# Reshaping a nanobody against PuwD, swap by swap

The target was PuwD, from Nostocales: MKAMISEQMVQKLVEPSNKKEIPSITEIQDWLIVHMAEMLDISPDEVDVTMLFAEYGLDSAMTVGMIGELEIWLGYSLDPTLVYDYSSIELLSQHIGSVLAANN

The starting binder was a nanobody (VHH): QVQLVESGGGLVQAGGSLRLSCAASGFTYSPPIMGWYRQAPGKQRELVAAINDRGRAVYADFVEGRFTISRGNAKNTVYLQMNSLSVEDTAVYYCATYLVYGGRVRIGYWGQGTQVTVSS

Structure prediction before any mutation:
Amino acid sequence: MKAMISEQMVQKLVEPSNKKEIPSITEIQDWLIVHMAEMLDISPDEVDVTMLFAEYGLDSAMTVGMIGELEIWLGYSLDPTLVYDYSSIELLSQHIGSVLAANN
Amino acid sequence: QVQLVESGGGLVQAGGSLRLSCAASGFTYSPPIMGWYRQAPGKQRELVAAINDRGRAVYADFVEGRFTISRGNAKNTVYLQMNSLSVEDTAVYYCATYLVYGGRVRIGYWGQGTQVTVSS
Repeated sequence: MKAMISEQMVQKLVEPSNKKEIPSITEIQDWLIVHMAEMLDISPDEVDVTMLFAEYGLDSAMTVGMIGELEIWLGYSLDPTLVYDYSSIELLSQHIGSVLAANN
Repeated sequence: QVQLVESGGGLVQAGGSLRLSCAASGFTYSPPIMGWYRQAPGKQRELVAAINDRGRAVYADFVEGRFTISRGNAKNTVYLQMNSLSVEDTAVYYCATYLVYGGRVRIGYWGQGTQVTVSS
């Protein structure tokens, strides 16, 4: 709730050029790092982008939820089974970034 | 590899001033928005001020013109000039970046915080 209020205030700082950007692989990776850290209640510095999602102890519901939130953030429909083919932050971000770049 | 390092905190008497600094490293791009938050003991973390890479800023109402956020020439450094401090400003102050895509914002990385203590 309070994070939403802060985000509404900060939303006023978005420039028109920011609204048209396609996210880079690094920006998608940053989103996944931040989201993973929040889910695990750890520092983003502790997130290893090469570590498999299963090695973090994420269950199926958590990984499906992560894809759903990323889908909302990107404004793109994502297949939740992507995590089985692209099973780390590094692999997933590279795949999604490539798909988004190709579609533009 | 992204790191946000705050500095400039300390002990100051009421009515005094402090200048906080935050250096961001490890980005391959300029963060489009950076900000300052604070958290007093037993309270939720709250926005103090945020600034974009064009120099536009927003401030929480409690700032009441006393604080100024600014951004260094490299745009990966952000400052908070804090004047007319009161005991109610005592908190840990955190630097933060925002992720921006498609006109949407989300809080991104946080620093470790710097303590500001205002004595009466």

The site was mostly helical. PuwD offered hydrophobic surfaces around Val10 and Leu13 and around Trp31 and Trp73, along with the acidic Glu15, Asp30 and Glu38. The nanobody met the first surface with its framework and all three binding loops (CDR1 to CDR3), and the tryptophans with CDR3. Numbering runs sequentially along each chain and follows no antibody scheme.

All structures and binding effects here were computed, and would need experiments to confirm them. Each variant was built from, and compared with, the best design so far, called the template.

## 1. P32S + L99I

The P32S + L99I variant, modelled with the target, was seemingly a weaker binder. In CDR1, Pro32 had only grazed target Asn18, while CDR3's Leu99 had rested against target Asp30, Trp31 and Trp73. The variant could not be placed reliably, so its contacts were unknown. The starting design remained the template.

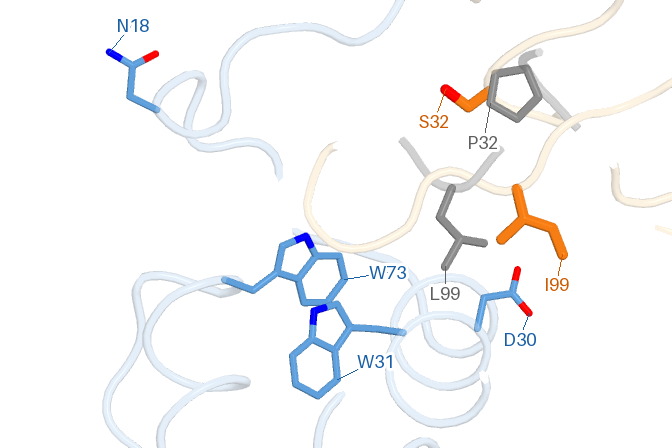
P32S + L99I near target Asn18, Asp30, Trp31 and Trp73, with old side chains gray, new ones orange and target residues blue. In every panel, a dashed line is a polar contact in that particular model; the text goes by what most predictions agree on, which may be fewer bonds.

## 2. P32S + G102L

Here's the takeaway for P32S + G102L: predicted binding improved greatly. CDR3's Gly102 had skimmed target Asn18 and Lys19, whereas Leu102 packed against target Trp73. Ser32 only brushed target Thr26 and Asp30. The binder shifted, gaining a hydrogen bond from its Ser30 backbone to target Thr26 and losing one from its Tyr29 to target Asp30. Covering an aromatic ring with leucine plausibly helped, though neither swap was tested alone. Both were carried forward.

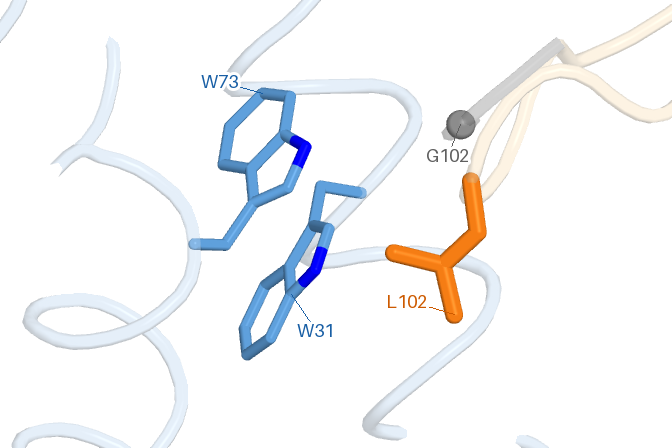
G102L with target Trp31 and Trp73, the old binder laid onto the new pose.

## 3. Y101R + I107L

Predicted binding strength for Y101R + I107L was far higher than for the template. In that template, CDR3's Tyr101 had lain against target Trp31, Val34 and His35, hydrogen-bonding to the histidine. Arg101 instead bonded to the backbone of target Glu21 and Leu74 and lay along Pro23, Trp73 and Leu74. Arginine suits such a spot, with a long stem for packing and a tip that donates hydrogen bonds.

Binder Ile107 had hardly reached target Pro44, but in the shifted pose Leu107 made a backbone hydrogen bond to target Glu7. Binder Tyr29 also regained target Asp30. The swaps shared the credit, and both entered the template.

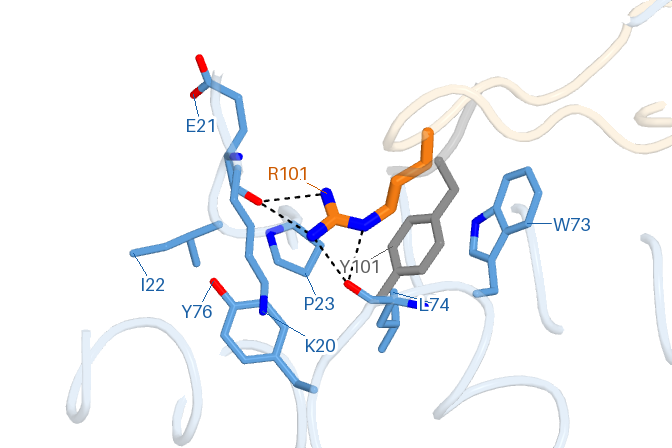
Y101R with target Glu21, Pro23, Trp73 and Leu74, the old binder laid onto the new pose.

## 4. L99W + R101F

L99W + R101F was likely a major setback for predicted binding. Binder Leu99 and Arg101 had both touched target Trp73, and no dependable pose emerged without them. Tryptophan may have been too bulky, and a phenylalanine side chain cannot make arginine's hydrogen bonds.

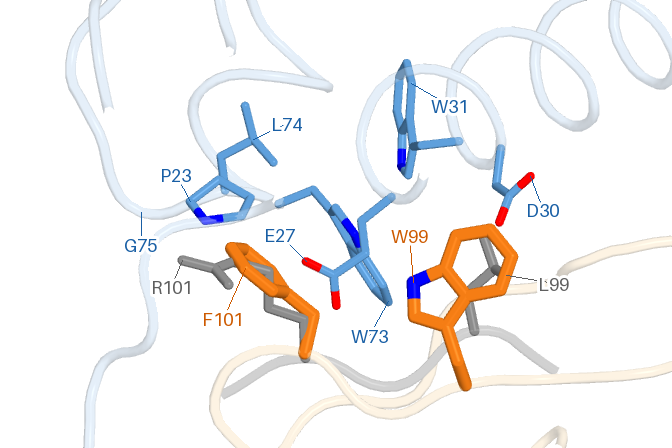
L99W + R101F laid onto the template's pose, with target Pro23, Trp31, Trp73 and Leu74.

## 5. L102I + R104S

As modelled, L102I + R104S was seemingly a much weaker binder. In the template, Leu102 now leaned on target Lys20, while CDR3's Arg104 packed against target Trp73 and bonded to the backbone of Ile72 and Trp73. The new pose was uncertain, but serine was probably too short to do the same job.

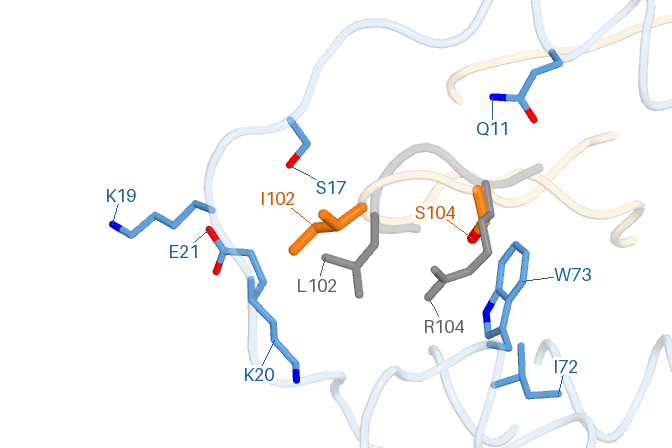
L102I + R104S laid onto the template's pose, with target Lys20, Ile72 and Trp73.

## 6. R54D + L107I

The takeaway for R54D + L107I: computed binding deteriorated sharply. CDR2's Arg54 had formed a salt bridge with target Glu15, and Leu107's backbone had bonded to target Glu7. No trustworthy complex resulted. Aspartate would put like charges together at Glu15, a plausible cost.

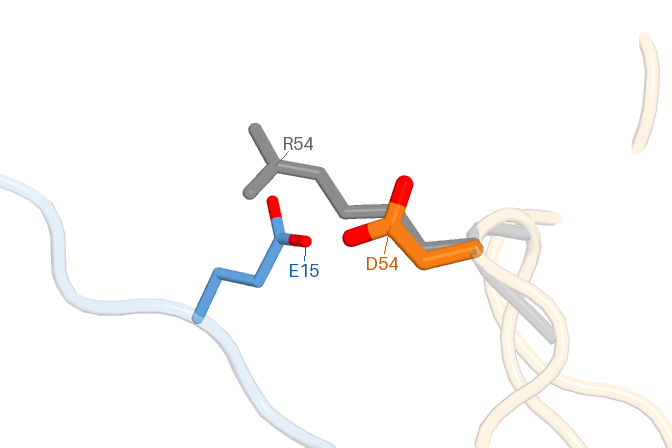
R54D laid onto the template's pose, with target Glu15.

## 7. Y29I + L107V

Expected binding strength for Y29I + L107V was far below the template's. The old residues had hydrogen-bonded to target Asp30 and Glu7, respectively, and the variant's placement was unresolved. Isoleucine lacks tyrosine's hydroxyl, which may have mattered beside an aspartate.

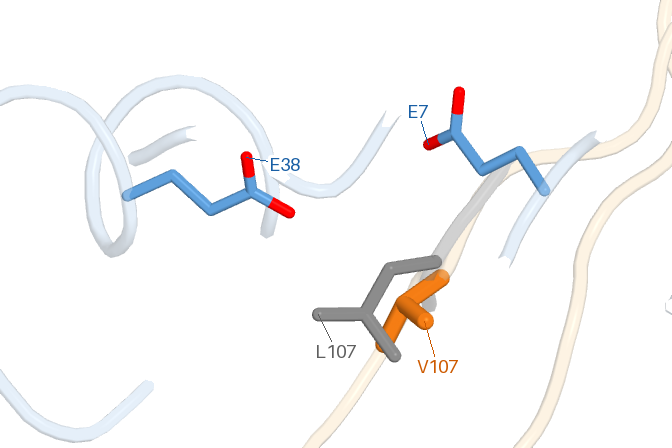
L107V laid onto the template's pose, with target Glu7 and Glu38.

## 8. Y29R + I51F

Y29R + I51F was predicted to be a large setback. Arg29 gave up tyrosine's bond to target Asp30 and merely brushed Glu27. In CDR2, Phe51 grazed target Leu13 just as isoleucine had. Farther off, binder Leu102 left target Lys20 and binder Arg104 lost its bond to the target's Trp73 backbone, so the cost may have been spread out.

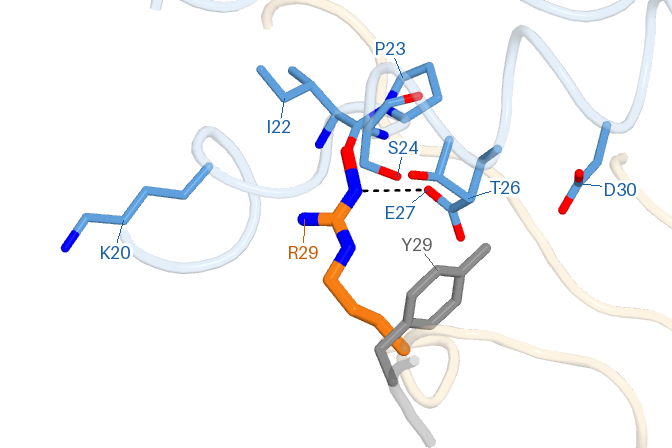
Y29R with target Thr26, Glu27 and Asp30.

## 9. R101Y + L102G

The R101Y + L102G variant, modelled on the target, appeared to bind much more weakly. Both positions had reverted to their starting residues. Tyr101 traded arginine's backbone bonds for target Trp31, Val34 and His35, while Gly102 lost target Lys20 and found no steady partner. The pose shifted, taking binder Leu99 off both target tryptophans. This supported Arg101 and Leu102 as a pair, without separating them.

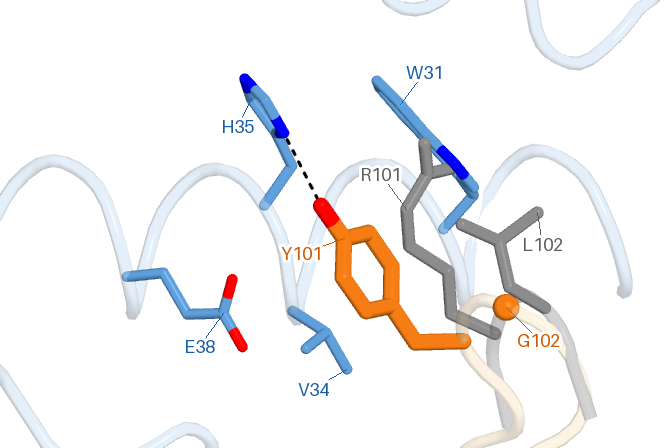
R101Y + L102G with target Trp31, Val34, His35 and Glu38, the old binder laid onto the new pose.

## 10. R56V + R106V

Here's the takeaway for R56V + R106V: predicted binding fell steeply. In CDR2, Val56 still touched target Lys12 but lacked arginine's bond to its backbone. CDR3's Arg106 had made a salt bridge with target Glu38 and packed against Trp73, whereas Val106 kept no lasting contact. The binder shifted, perhaps because short, nonpolar side chains could not replace those polar anchors.

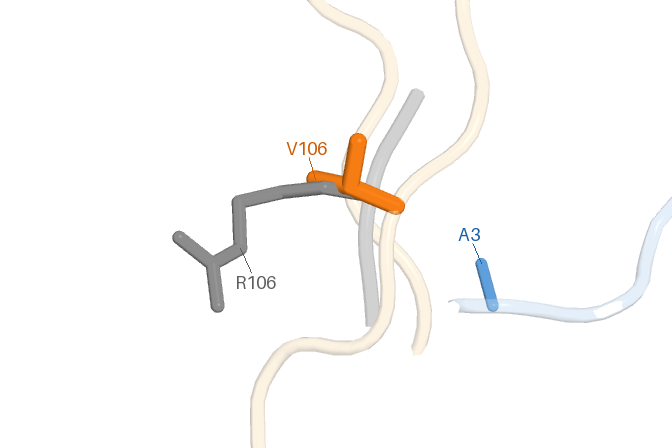
R106V with target Ala3, the old binder laid onto the new pose.

## 11. I51P + R101H

Computed binding for I51P + R101H was much weaker than for the template, with no convincing pose. Histidine probably could not span target Glu21 and Leu74 as Arg101 had. Ile51 had scarcely met target Leu13, but proline there could have disturbed the nanobody's own fold.

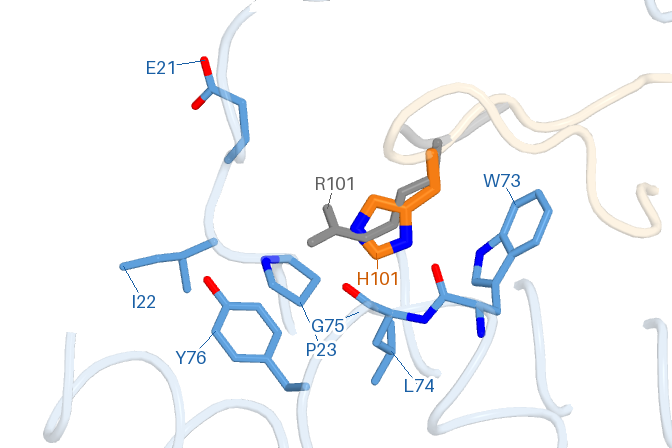
R101H laid onto the template's pose, with target Glu21, Pro23, Trp73 and Leu74.

## 12. N52Y + R104V

N52Y + R104V was likely a severe setback for modelled binding. Both swaps removed hydrogen-bond partners of the target's backbone: CDR2's Asn52 at target Leu13, and Arg104 at target Ile72 and Trp73. The new contacts could not be established, though tyrosine may have been too large, and valine has no side-chain donor.

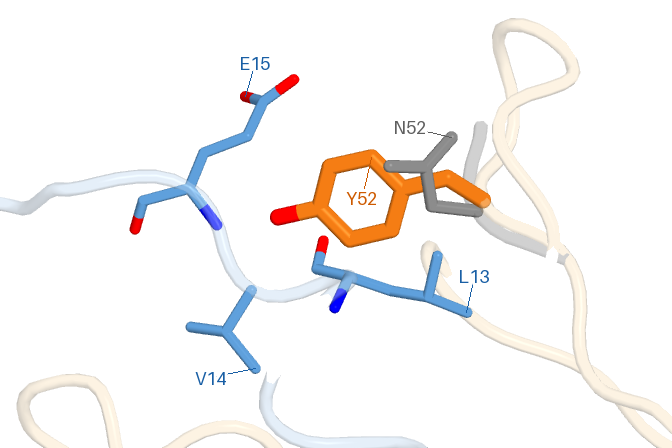
N52Y laid onto the template's pose, with target Leu13, Val14 and Glu15.

## 13. I51Y + L99M

In the model, I51Y + L99M seemed a far weaker binder and lacked a reliable placement. Flexible methionine may have fitted target Trp31 and Trp73 less well than Leu99 had. Alternatively, tyrosine may have crowded the nanobody itself, since Ile51 had made little target contact.

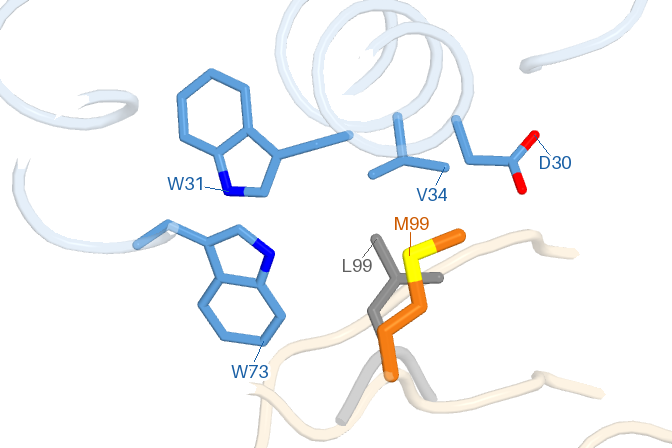
L99M laid onto the template's pose, with target Asp30, Trp31, Val34 and Trp73.

## 14. D53E + L107V

The takeaway for D53E + L107V: predicted binding deteriorated. CDR2's position 53 had no stable target contact before or after, and Val107 kept the backbone bond to target Glu7, so local contacts did not explain the drop. Binder Arg104 lost both bonds to the target's backbone, perhaps outweighing gains such as a bond from binder Arg106 to target His35.

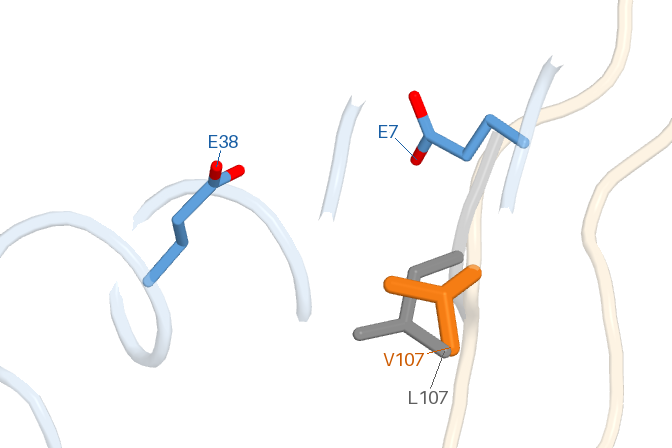
L107V with target Glu7 and Glu38.

## 15. R101L + L107Y

Predicted binding strength for R101L + L107Y was far lower than for the template, and the pose was uncertain. Leucine could mimic Arg101's greasy stem but not its bonds to target Glu21 and Leu74. Tyrosine may also have displaced the stretch of binder backbone that had met target Glu7.

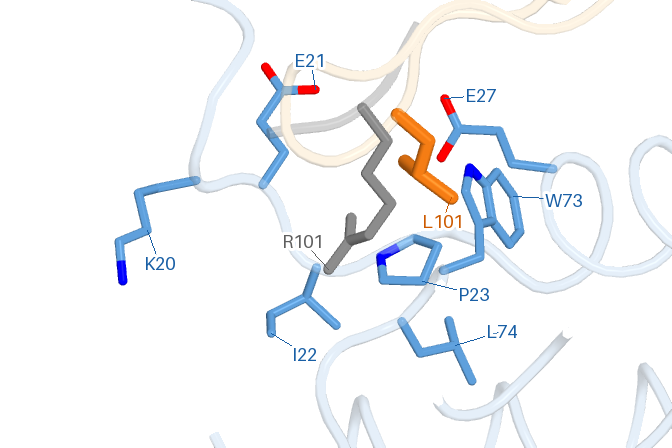
R101L with target Glu21, Pro23, Trp73 and Leu74.

## 16. Y29K + G108Y

Y29K + G108Y was computed to be a big setback. Lys29 exchanged tyrosine's bond to target Asp30 for a salt bridge with Glu27. Where CDR3's Gly108 had grazed target Val34, Tyr108 packed against it and bonded to Asp30. However, binder Tyr109 lost its own bond to that aspartate, and binder Arg104 lost both bonds to the target's backbone. The new contacts apparently did not repay the losses.

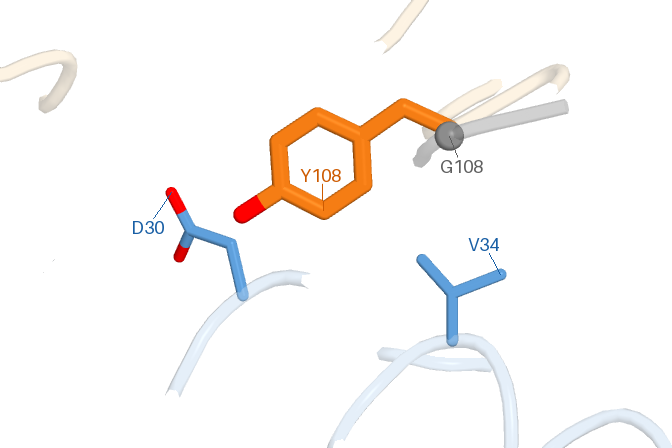
G108Y with target Asp30 and Val34.

## 17. I51T + G103A

The I51T + G103A variant, modelled with the target, was seemingly a much weaker binder, with no credible pose. CDR3's Gly103 had bonded through its backbone to target Gln11, and even a methyl group might have strained that arrangement. Threonine also made position 51, only lightly in touch with target Leu13, more polar.

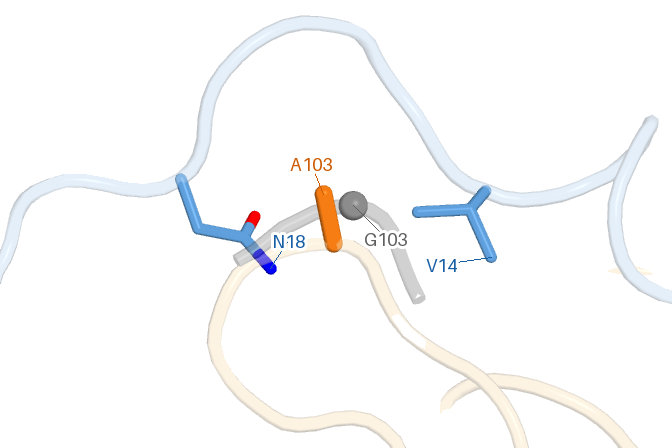
G103A laid onto the template's pose, with target Val14 and Asn18.

## What PuwD wants from a binder

The best design was variant 3, carrying P32S + Y101R + G102L + I107L and predicted to bind far better than the start: QVQLVESGGGLVQAGGSLRLSCAASGFTYSPSIMGWYRQAPGKQRELVAAINDRGRAVYADFVEGRFTISRGNAKNTVYLQMNSLSVEDTAVYYCATYLVRLGRVRLGYWGQGTQVTVSS

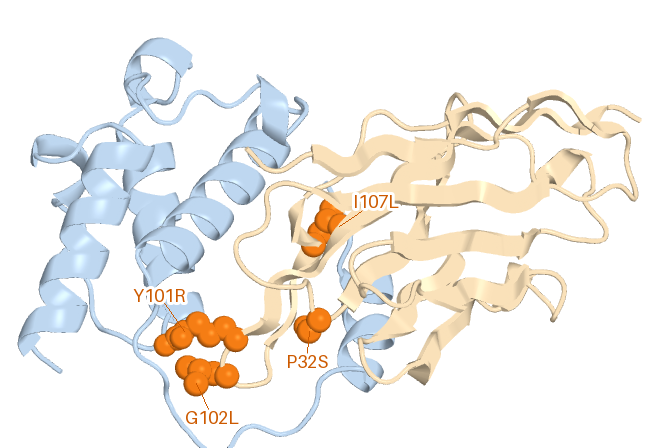
The final complex, with the target pale blue, the binder pale orange and side chains that differ from the start as orange spheres.

The predictions favored a CDR3 that gathers around target Trp73, with leucine at binder position 99 and arginines at 101, 104 and 106. Those arginines combined packing with polar contacts, the first two to the target's backbone and the third to its Glu38. Leu102 and Leu107 accompanied this arrangement, and the binder's backbone at Gly103 and Leu107 met target Gln11 and Glu7.

Elsewhere, the favored design kept Tyr29 for target Asp30, Arg54 for target Glu15, and the donors Asn52 and Arg56 for the target's backbone. Its hydrophobic Ile33, Leu47 and Val58, never varied, covered the target's Met9, Val10 and Leu13 patch.

Because swaps came in pairs, individual preferences remain inferences. Still, the predictions argued against replacing the interface arginines, changing Tyr29 or Leu99, treating Ile51 as free to vary, or adding bulk that gains new contacts at the expense of existing hydrogen bonds.